Binder variants against a KTSC domain-containing protein

The target is a KTSC domain-containing protein.

Target sequence: MKLINAEENLTAEVTLNGQLLTVRTLLADGGELTGWNYDYAAEGFDPEYAAEAYAYEITRYERAGYAKV

Starting minibinder sequence: GITLRELIREQVLKFLKNNGMEELAEEFIDEIEEDVEEFLGMDLDDIEVPPGPPYPGEESNYYPDPEINSIMARVLKKYQ

Predicted complex (target, then binder):
């Protein structure tokens, strides 16, 4: 999932690949401002937990003025 | 570290390391924190960082906040 805050000229990439959740915020030049990932499968969590975390992150970004692309 | 000050310090330090500016980190971090406090009108030690996804990081227990990321980007623009 890619989201853009046009007012701030920031891009967010929120991806769930299996149970690997990756969240990145990128500057206009493509440089990473912040980023982290978490592999819920490696930690022994159920897949539903990773899906909930993914949905939560997208909601957080939307509340902050990002829009899905 | 769960205060907003702690989160910002870690994010700024990571940004400075990625841009080869780690040697200036202590002075830049202090200035950036002051600018963020001025922008927010709040003491960073009084703000608890909201909980993120349970156990989100392997390397830290901080949790990037999209609104804070936007504020940091605005403040960092002053130093570019």
């Amino acid at each position: 999932m890619k989201l853009i805050n046009a007012e701030e000229n920031l891009t967010a990439e929120v991806t769930l690949n299996g149970q690997l959740l990756t969240v990145r915020t990128l500057l206009a030049d493509g440089g990473e401002l912040t980023g982290w990932n978490y592999d819920y499968a490696a930690e022994g969590f159920d897949p539903e937990y990773a899906a909930e975390a993914y949905a939560y992150e997208i909601t957080r970004y939307e509340r902050a003025g990002y829009a899905k692309v | 570290g769960i205060t907003l000050r702690e989160l910002i310090r870690e994010q700024v330090l990571k940004f400075l390391k990625n841009n080869g500016m780690e040697e200036l980190a202590e002075e830049f971090i202090d200035e950036i924190e002051e600018d963020v406090e001025e922008f927010l009108g709040m003491d960073l030690d009084d703000i608890e960082v909201p909980p993120g996804p349970p156990y989100p990081g392997e390397e830290s227990n901080y949790y990037p906040d999209p609104e804070i990321n936007s504020i940091m980007a605005r403040v960092l623009k002053k130093y570019q």

All structures and outcomes described here are computed predictions, and binding has not been measured.

(1) The first candidate changes proline 66 to alanine and asparagine 69 to isoleucine, both in binder helix 3. Predicted binding is essentially unchanged. Pro66 rests against target Arg60, Tyr61, Ala64 and Tyr66, whereas alanine only grazes the last two. Ile69 stays against target Thr25 but cannot make the asparagine's hydrogen bonds to Thr25 and Thr34. New contacts elsewhere, including binder Phe15 with target Leu33, may compensate. The starting sequence remains the working design.

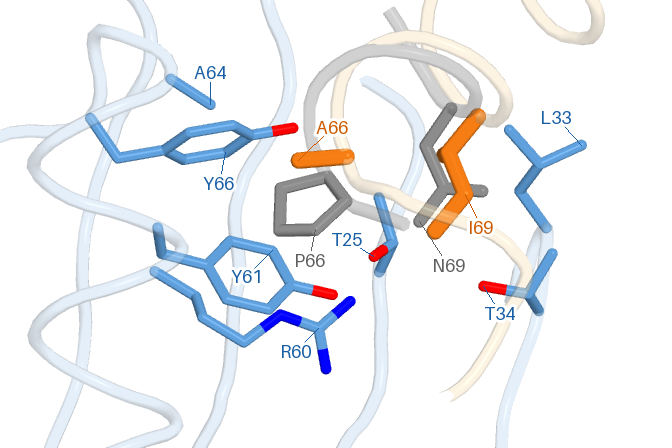
Proline 66 to alanine and asparagine 69 to isoleucine near target Thr25, Thr34, Tyr61 and Tyr66, with old side chains gray, new ones orange and target residues blue. These views use one predicted model apiece and draw its polar contacts as dashes; the text goes by what most predictions agree on, which may be fewer bonds.

(2) Mutating alanine 73 to serine in helix 3 leaves predicted binding about the same. Either small side chain lies against target Leu10, and the added hydroxyl finds no hydrogen-bond partner on the target. The working design keeps alanine.

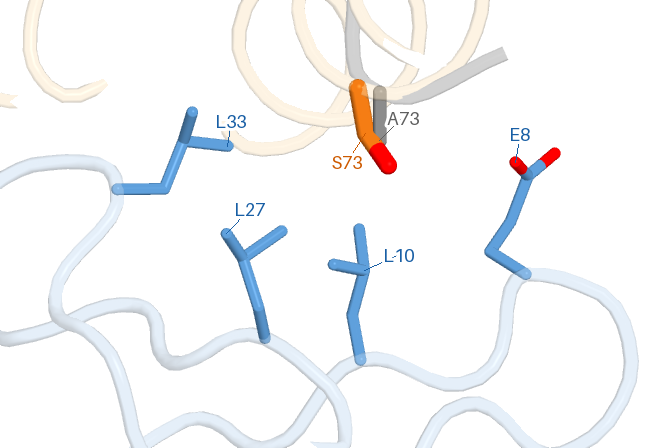
Alanine 73 to serine, with target Glu8, Leu10, Leu27 and Leu33.

(3) Two binder loop mutations, proline 54 to asparagine and tyrosine 63 to arginine, have no appreciable effect on predicted binding. Asn54 gives up marginal contact with target Tyr38 and Tyr40. Like the tyrosine, Arg63 lies against target Trp36, Glu57 and Arg60, and it turns the hydrogen bond with Glu57 into a salt bridge. Repulsion from nearby Arg60 may cancel that gain. Neither mutation is kept.

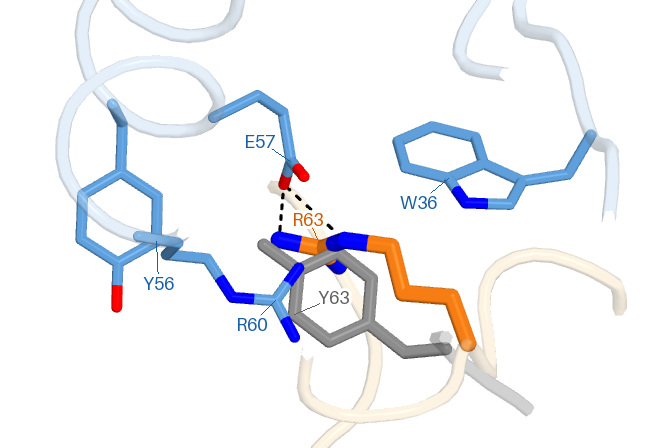
Tyrosine 63 to arginine, with target Trp36, Glu57 and Arg60.

(4) With proline 54 changed to glutamate in the loop and proline 66 to alanine in helix 3, predicted binding holds level. Glu54 has no lasting target contact, and Ala66 retains only target Tyr61 and Tyr66 from the proline's partners. Binder Tyr55 leaves target Phe45, but a new salt bridge from binder Asp65 to target Arg60 may balance these losses. The working design stays as it is.

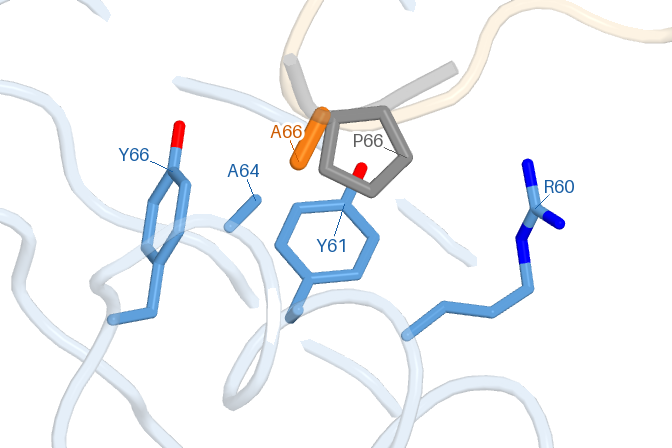
Proline 66 to alanine, with target Arg60, Tyr61, Ala64 and Tyr66.

(5) This candidate combines proline 53 to glutamine in the loop with leucine 76 to lysine in helix 3. Predicted binding is reduced, and both are set aside. In the working design, Pro53 sits against target Trp36 and Leu76 brushes target Leu33. The candidate cannot be placed reliably on the target, so its contacts are unknown. Polar side chains may suit these hydrophobic neighbours poorly, but neither mutation can be singled out.

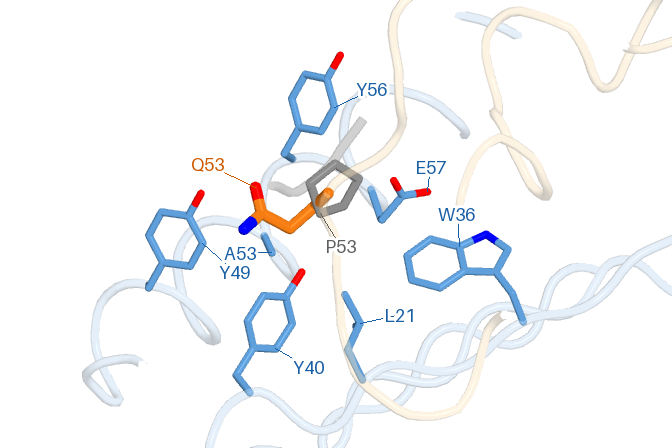
Proline 53 to glutamine, overlaid on the working design's pose, with target Trp36, Tyr40 and Tyr49.

(6) Changing loop proline 64 to valine makes little difference to predicted binding. The proline's contact with target Thr34 gives way to a backbone hydrogen bond with target Arg60, and binder Phe15 reaches target Leu33. The exchange appears to be roughly even, and valine is not adopted.

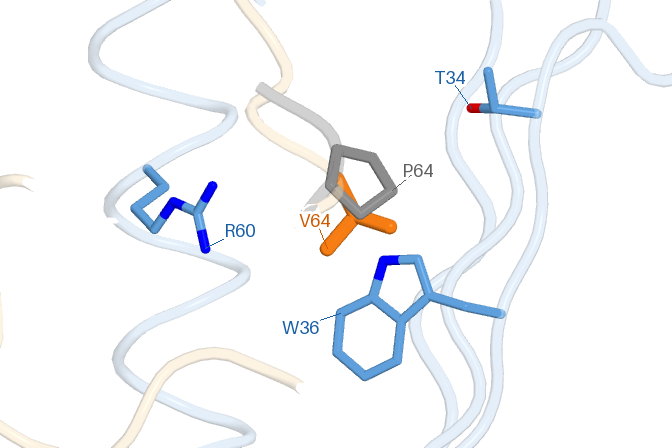
Proline 64 to valine, with target Thr34, Trp36 and Arg60.

(7) Glutamine 11 to valine in helix 1, paired with proline 66 to tryptophan in helix 3, reduces predicted binding. Beforehand, Gln11 contacts target Thr34, and Pro66 fits against target Arg60, Tyr61, Ala64 and Tyr66. The modelled placement of the candidate is too uncertain to give new contacts. Tryptophan may be too bulky for a site that accepts proline or alanine, although the loss of Gln11 could also contribute. The pair is dropped.

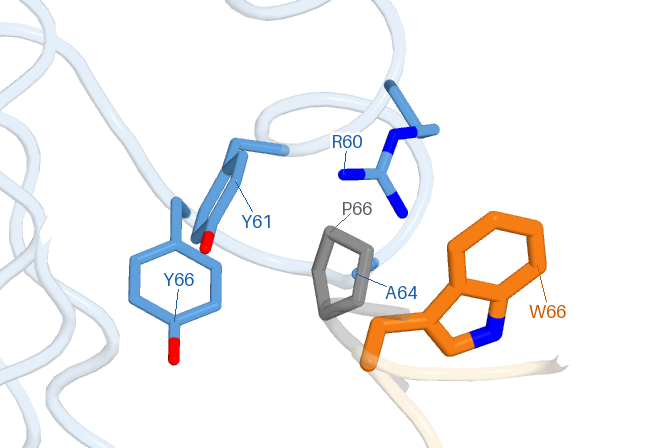
Proline 66 to tryptophan, with target Arg60, Tyr61, Ala64 and Tyr66.

(8) When arginine 74 in helix 3 is changed to histidine, predicted binding is much the same. The shorter, largely neutral side chain loses the salt bridge with target Glu8 and finds no replacement, suggesting that this ion pair contributes little. The working design retains arginine.

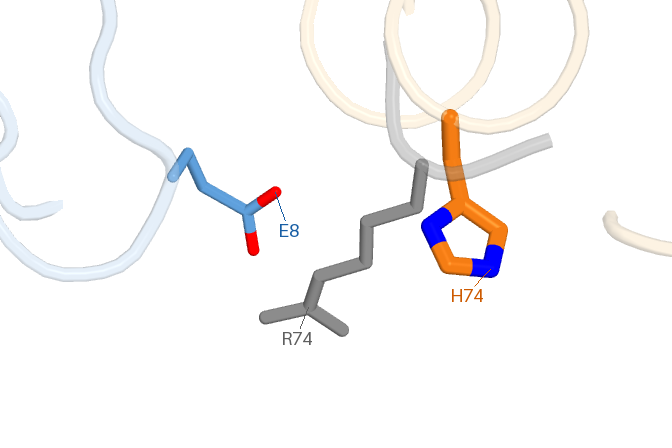
Arginine 74 to histidine, with target Glu8.

(9) Proline 64 to asparagine, in the loop before helix 3, greatly improves predicted binding. Where proline leans on target Thr34, Asn64 settles against target Val23 and Trp36 and makes backbone hydrogen bonds with target Arg60 and Tyr61. Binder Tyr63 gains a backbone hydrogen bond with Arg60 too, and binder Phe15 adds contact with target Glu32 and Leu33. Valine also removes the proline ring but brings no benefit, so the gain probably depends on asparagine's polar amide or the backbone shapes it permits. This candidate becomes the working design.

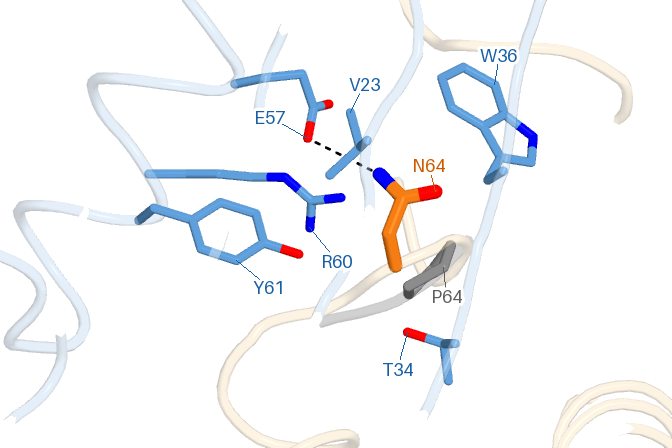
Proline 64 to asparagine, with target Val23, Thr34, Trp36, Arg60 and Tyr61.

(10) The loop mutations glycine 52 to aspartate and proline 56 to isoleucine leave predicted binding effectively unchanged. Gly52 only skims target Tyr38, whereas aspartate rests on it and hydrogen bonds to target Trp36. Ile56 extends the proline's contact with target Glu52 to Tyr49, Ala53 and Tyr56, adding a backbone hydrogen bond with Tyr49. Binder Gln11 loses target Thr34, but the contacts do not clearly explain the lack of benefit. Neither mutation is carried forward.

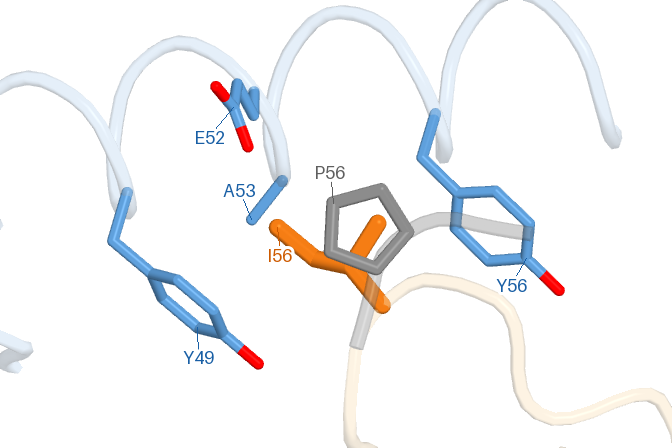
Proline 56 to isoleucine, with target Tyr49, Glu52, Ala53 and Tyr56.

(11) Asparagine 69 to serine in helix 3 gives predicted binding comparable to that of the working design. Serine still touches target Thr25, but the hydrogen bonds to target Thr25 and Thr34 disappear. As with isoleucine in candidate 1, these bonds seem dispensable. Asn69 stays.

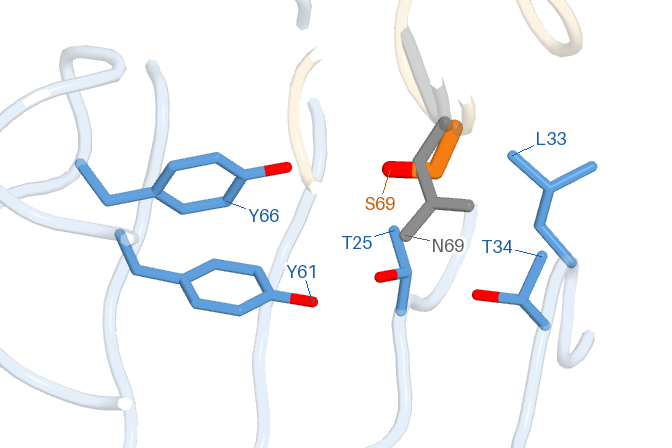
Asparagine 69 to serine, with target Thr25, Leu33 and Thr34.

(12) Lysine 14 to arginine in helix 1 accompanies leucine 76 to isoleucine in helix 3. Predicted binding is improved, and both enter the working design. Lys14, which pairs with target Glu32 in the starting complex, by now only grazes target Gly35, and arginine has no persistent partner. Residue 76 lightly touches target Leu33 in either form, while binder Glu58 loses a backbone hydrogen bond with target Tyr56. These contacts do not account for the gain, which cannot be assigned to either mutation.

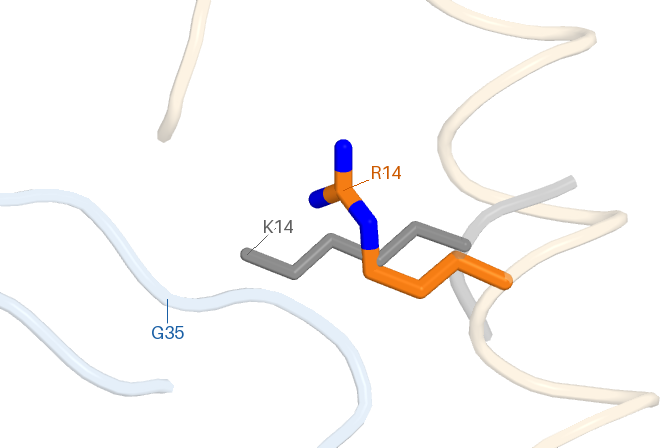
Lysine 14 to arginine, with target Gly35.

(13) After mutation of serine 70 to lysine in helix 3, predicted binding is about unchanged. Lysine preserves the contact with target Glu8 and adds a hydrogen bond to the backbone of target Ala64. The cost of ordering a long, flexible side chain may offset that bond. The mutation is not retained.

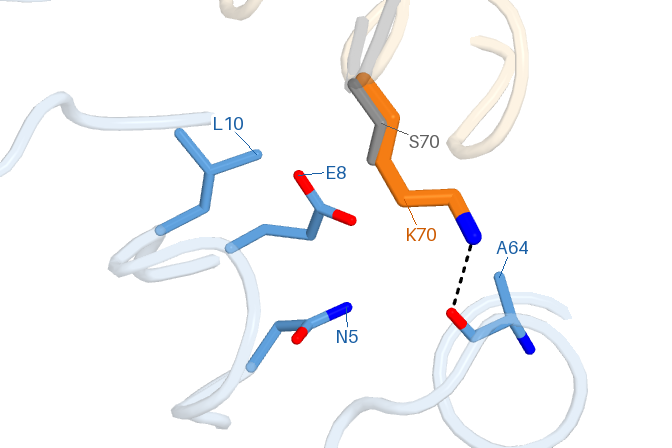
Serine 70 to lysine, with target Asn5, Glu8, Leu10 and Ala64.

(14) Together, phenylalanine 28 to isoleucine in helix 2 and serine 70 to isoleucine in helix 3 improve predicted binding. Residue 28 has no stable target contact before or after, and Ile70 lies against target Glu8 as serine does. Elsewhere, binder Pro56 gains target Tyr49, and binder Asn64 trades hydrogen bonds with target Thr34 and the Val23 backbone for bonds with target Glu57 and Arg60. The benefit may therefore come indirectly from a reseated loop, with either mutation or both responsible. Both join the working design.

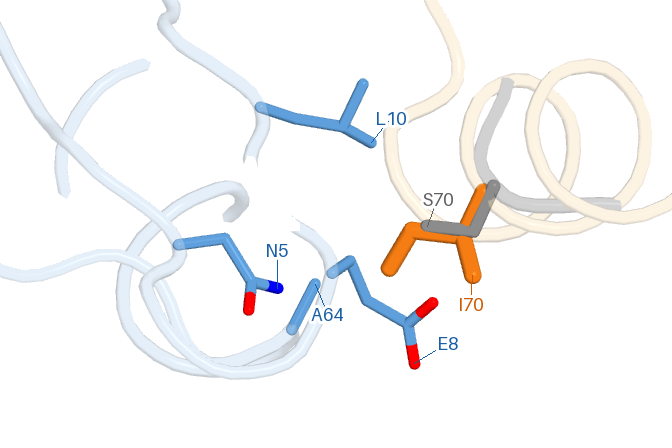
Serine 70 to isoleucine, with target Asn5, Glu8, Leu10 and Ala64.

(15) Methionine 72 to isoleucine in helix 3 does not noticeably alter predicted binding. Both side chains meet target Leu33, which appears to accept either hydrophobic shape. Binder Asn64 loses hydrogen bonds to target Glu57 and Arg60, perhaps offset by its renewed contact with target Trp36. Methionine is kept.

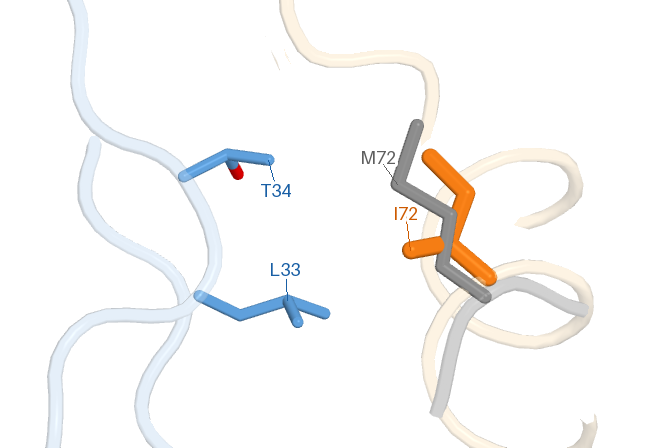
Methionine 72 to isoleucine, with target Leu33 and Thr34.

(16) Changing phenylalanine 15 to leucine in helix 1 reduces predicted binding. The aromatic ring spans target Leu27, Glu32 and Leu33, while leucine reaches only Leu27. The smaller side chain probably covers too little of this largely hydrophobic patch, and the working design keeps Phe15.

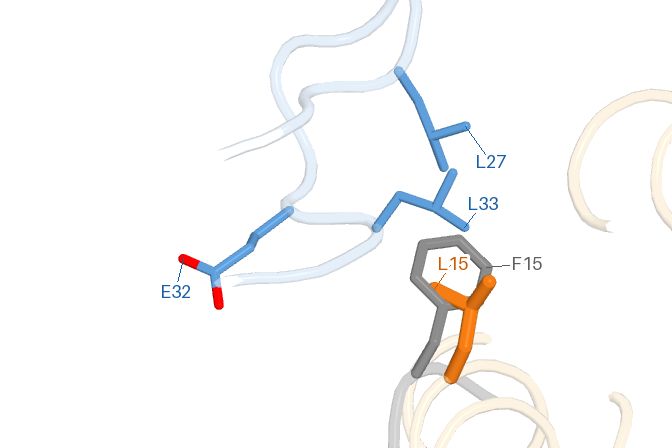
Phenylalanine 15 to leucine, with target Leu27, Glu32 and Leu33.

(17) With loop glutamate 58 changed to tyrosine, predicted binding remains similar. Glutamate makes only glancing contact with target Tyr56, and tyrosine has no consistent partner, as expected of a peripheral position. Binder Tyr55 loses target Phe45 without evident cost. The candidate is not taken further.

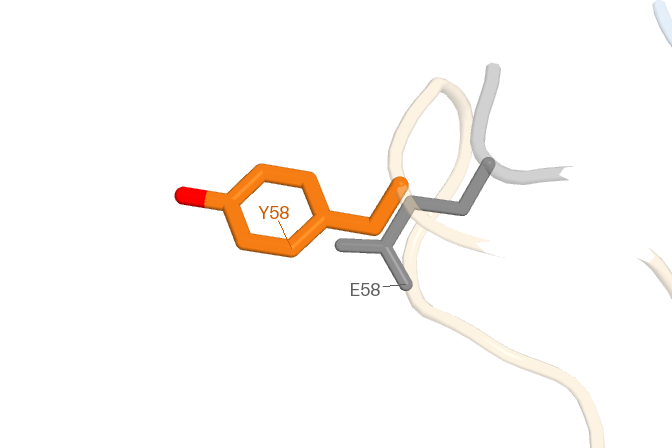
Glutamate 58 to tyrosine, with no target residue near enough to be drawn.

(18) Glutamate 67 to leucine and lysine 77 to tyrosine, both in helix 3, sharply reduce predicted binding. Leu67 loses the glutamate's contact with target Ala64. Lys77 hydrogen bonds to the target backbone at Glu8, whereas Tyr77 bonds to it at Asn9 and Ala28 and lies against target Leu27. The binder shifts, and despite new loop contacts, its Phe15 leaves target Leu27, Glu32 and Leu33. Tyrosine may compete with Phe15 for this patch, although the mutations are not tested separately. Both are discarded.

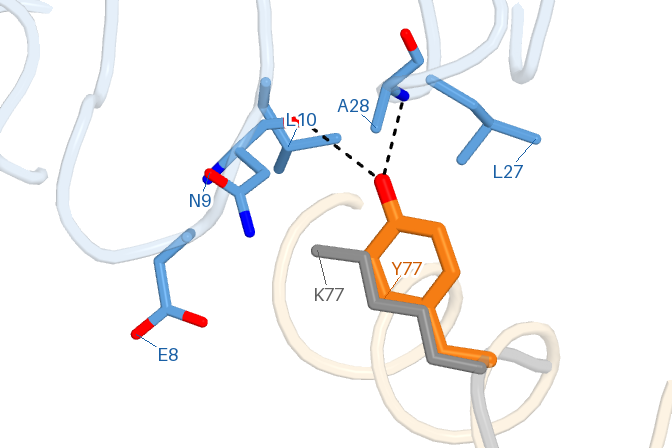
Lysine 77 to tyrosine, with target Glu8, Asn9, Leu27 and Ala28.

The best design overall is candidate 14, whose predicted binding is greatly improved over the start and whose interface is modelled with confidence. It carries lysine 14 to arginine, phenylalanine 28 to isoleucine, proline 64 to asparagine, serine 70 to isoleucine and leucine 76 to isoleucine.

Final sequence: GITLRELIREQVLRFLKNNGMEELAEEIIDEIEEDVEEFLGMDLDDIEVPPGPPYPGEESNYYNDPEINIIMARVIKKYQ

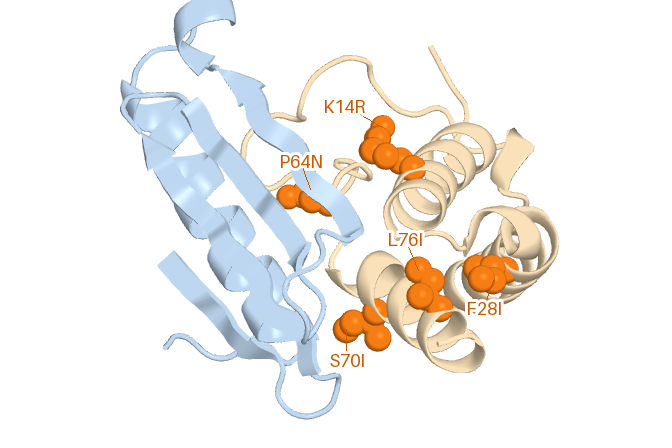
The whole final complex, with the target pale blue, the binder pale orange and side chains that differ from the start as orange spheres.

Against this target, the predictions most clearly favor asparagine at binder position 64, where it can lie against target Val23 and hydrogen bond to the helix bearing Glu57, Arg60 and Tyr61. They also favor an aromatic ring at binder position 15, broad enough to cover target Leu27, Glu32 and Leu33. Binder Arg14 with Ile76, and Ile28 with Ile70, are supported only as pairs.

Around these positions, the preferred model sets the rings of binder Pro53, Tyr55, Pro56 and Tyr63 against an aromatic target surface that includes Trp36, Tyr38, Phe45 and Tyr49. Binder helix 3 supplies a compact residue at 66 against target Tyr61, a hydrophobic one at 72 against target Leu33 and a small one at 73 against target Leu10. The polar bonds of binder Asn69 and Arg74 appear optional, and extra contacts from positions 52 and 56 bring no predicted gain.

The predictions disfavor shrinking binder Phe15 or displacing it from its patch. With the caution that each comes from a double mutation, they also argue against polar residues at binder positions 53 and 76, valine at 11 with tryptophan at 66, and leucine at 67 with tyrosine at 77.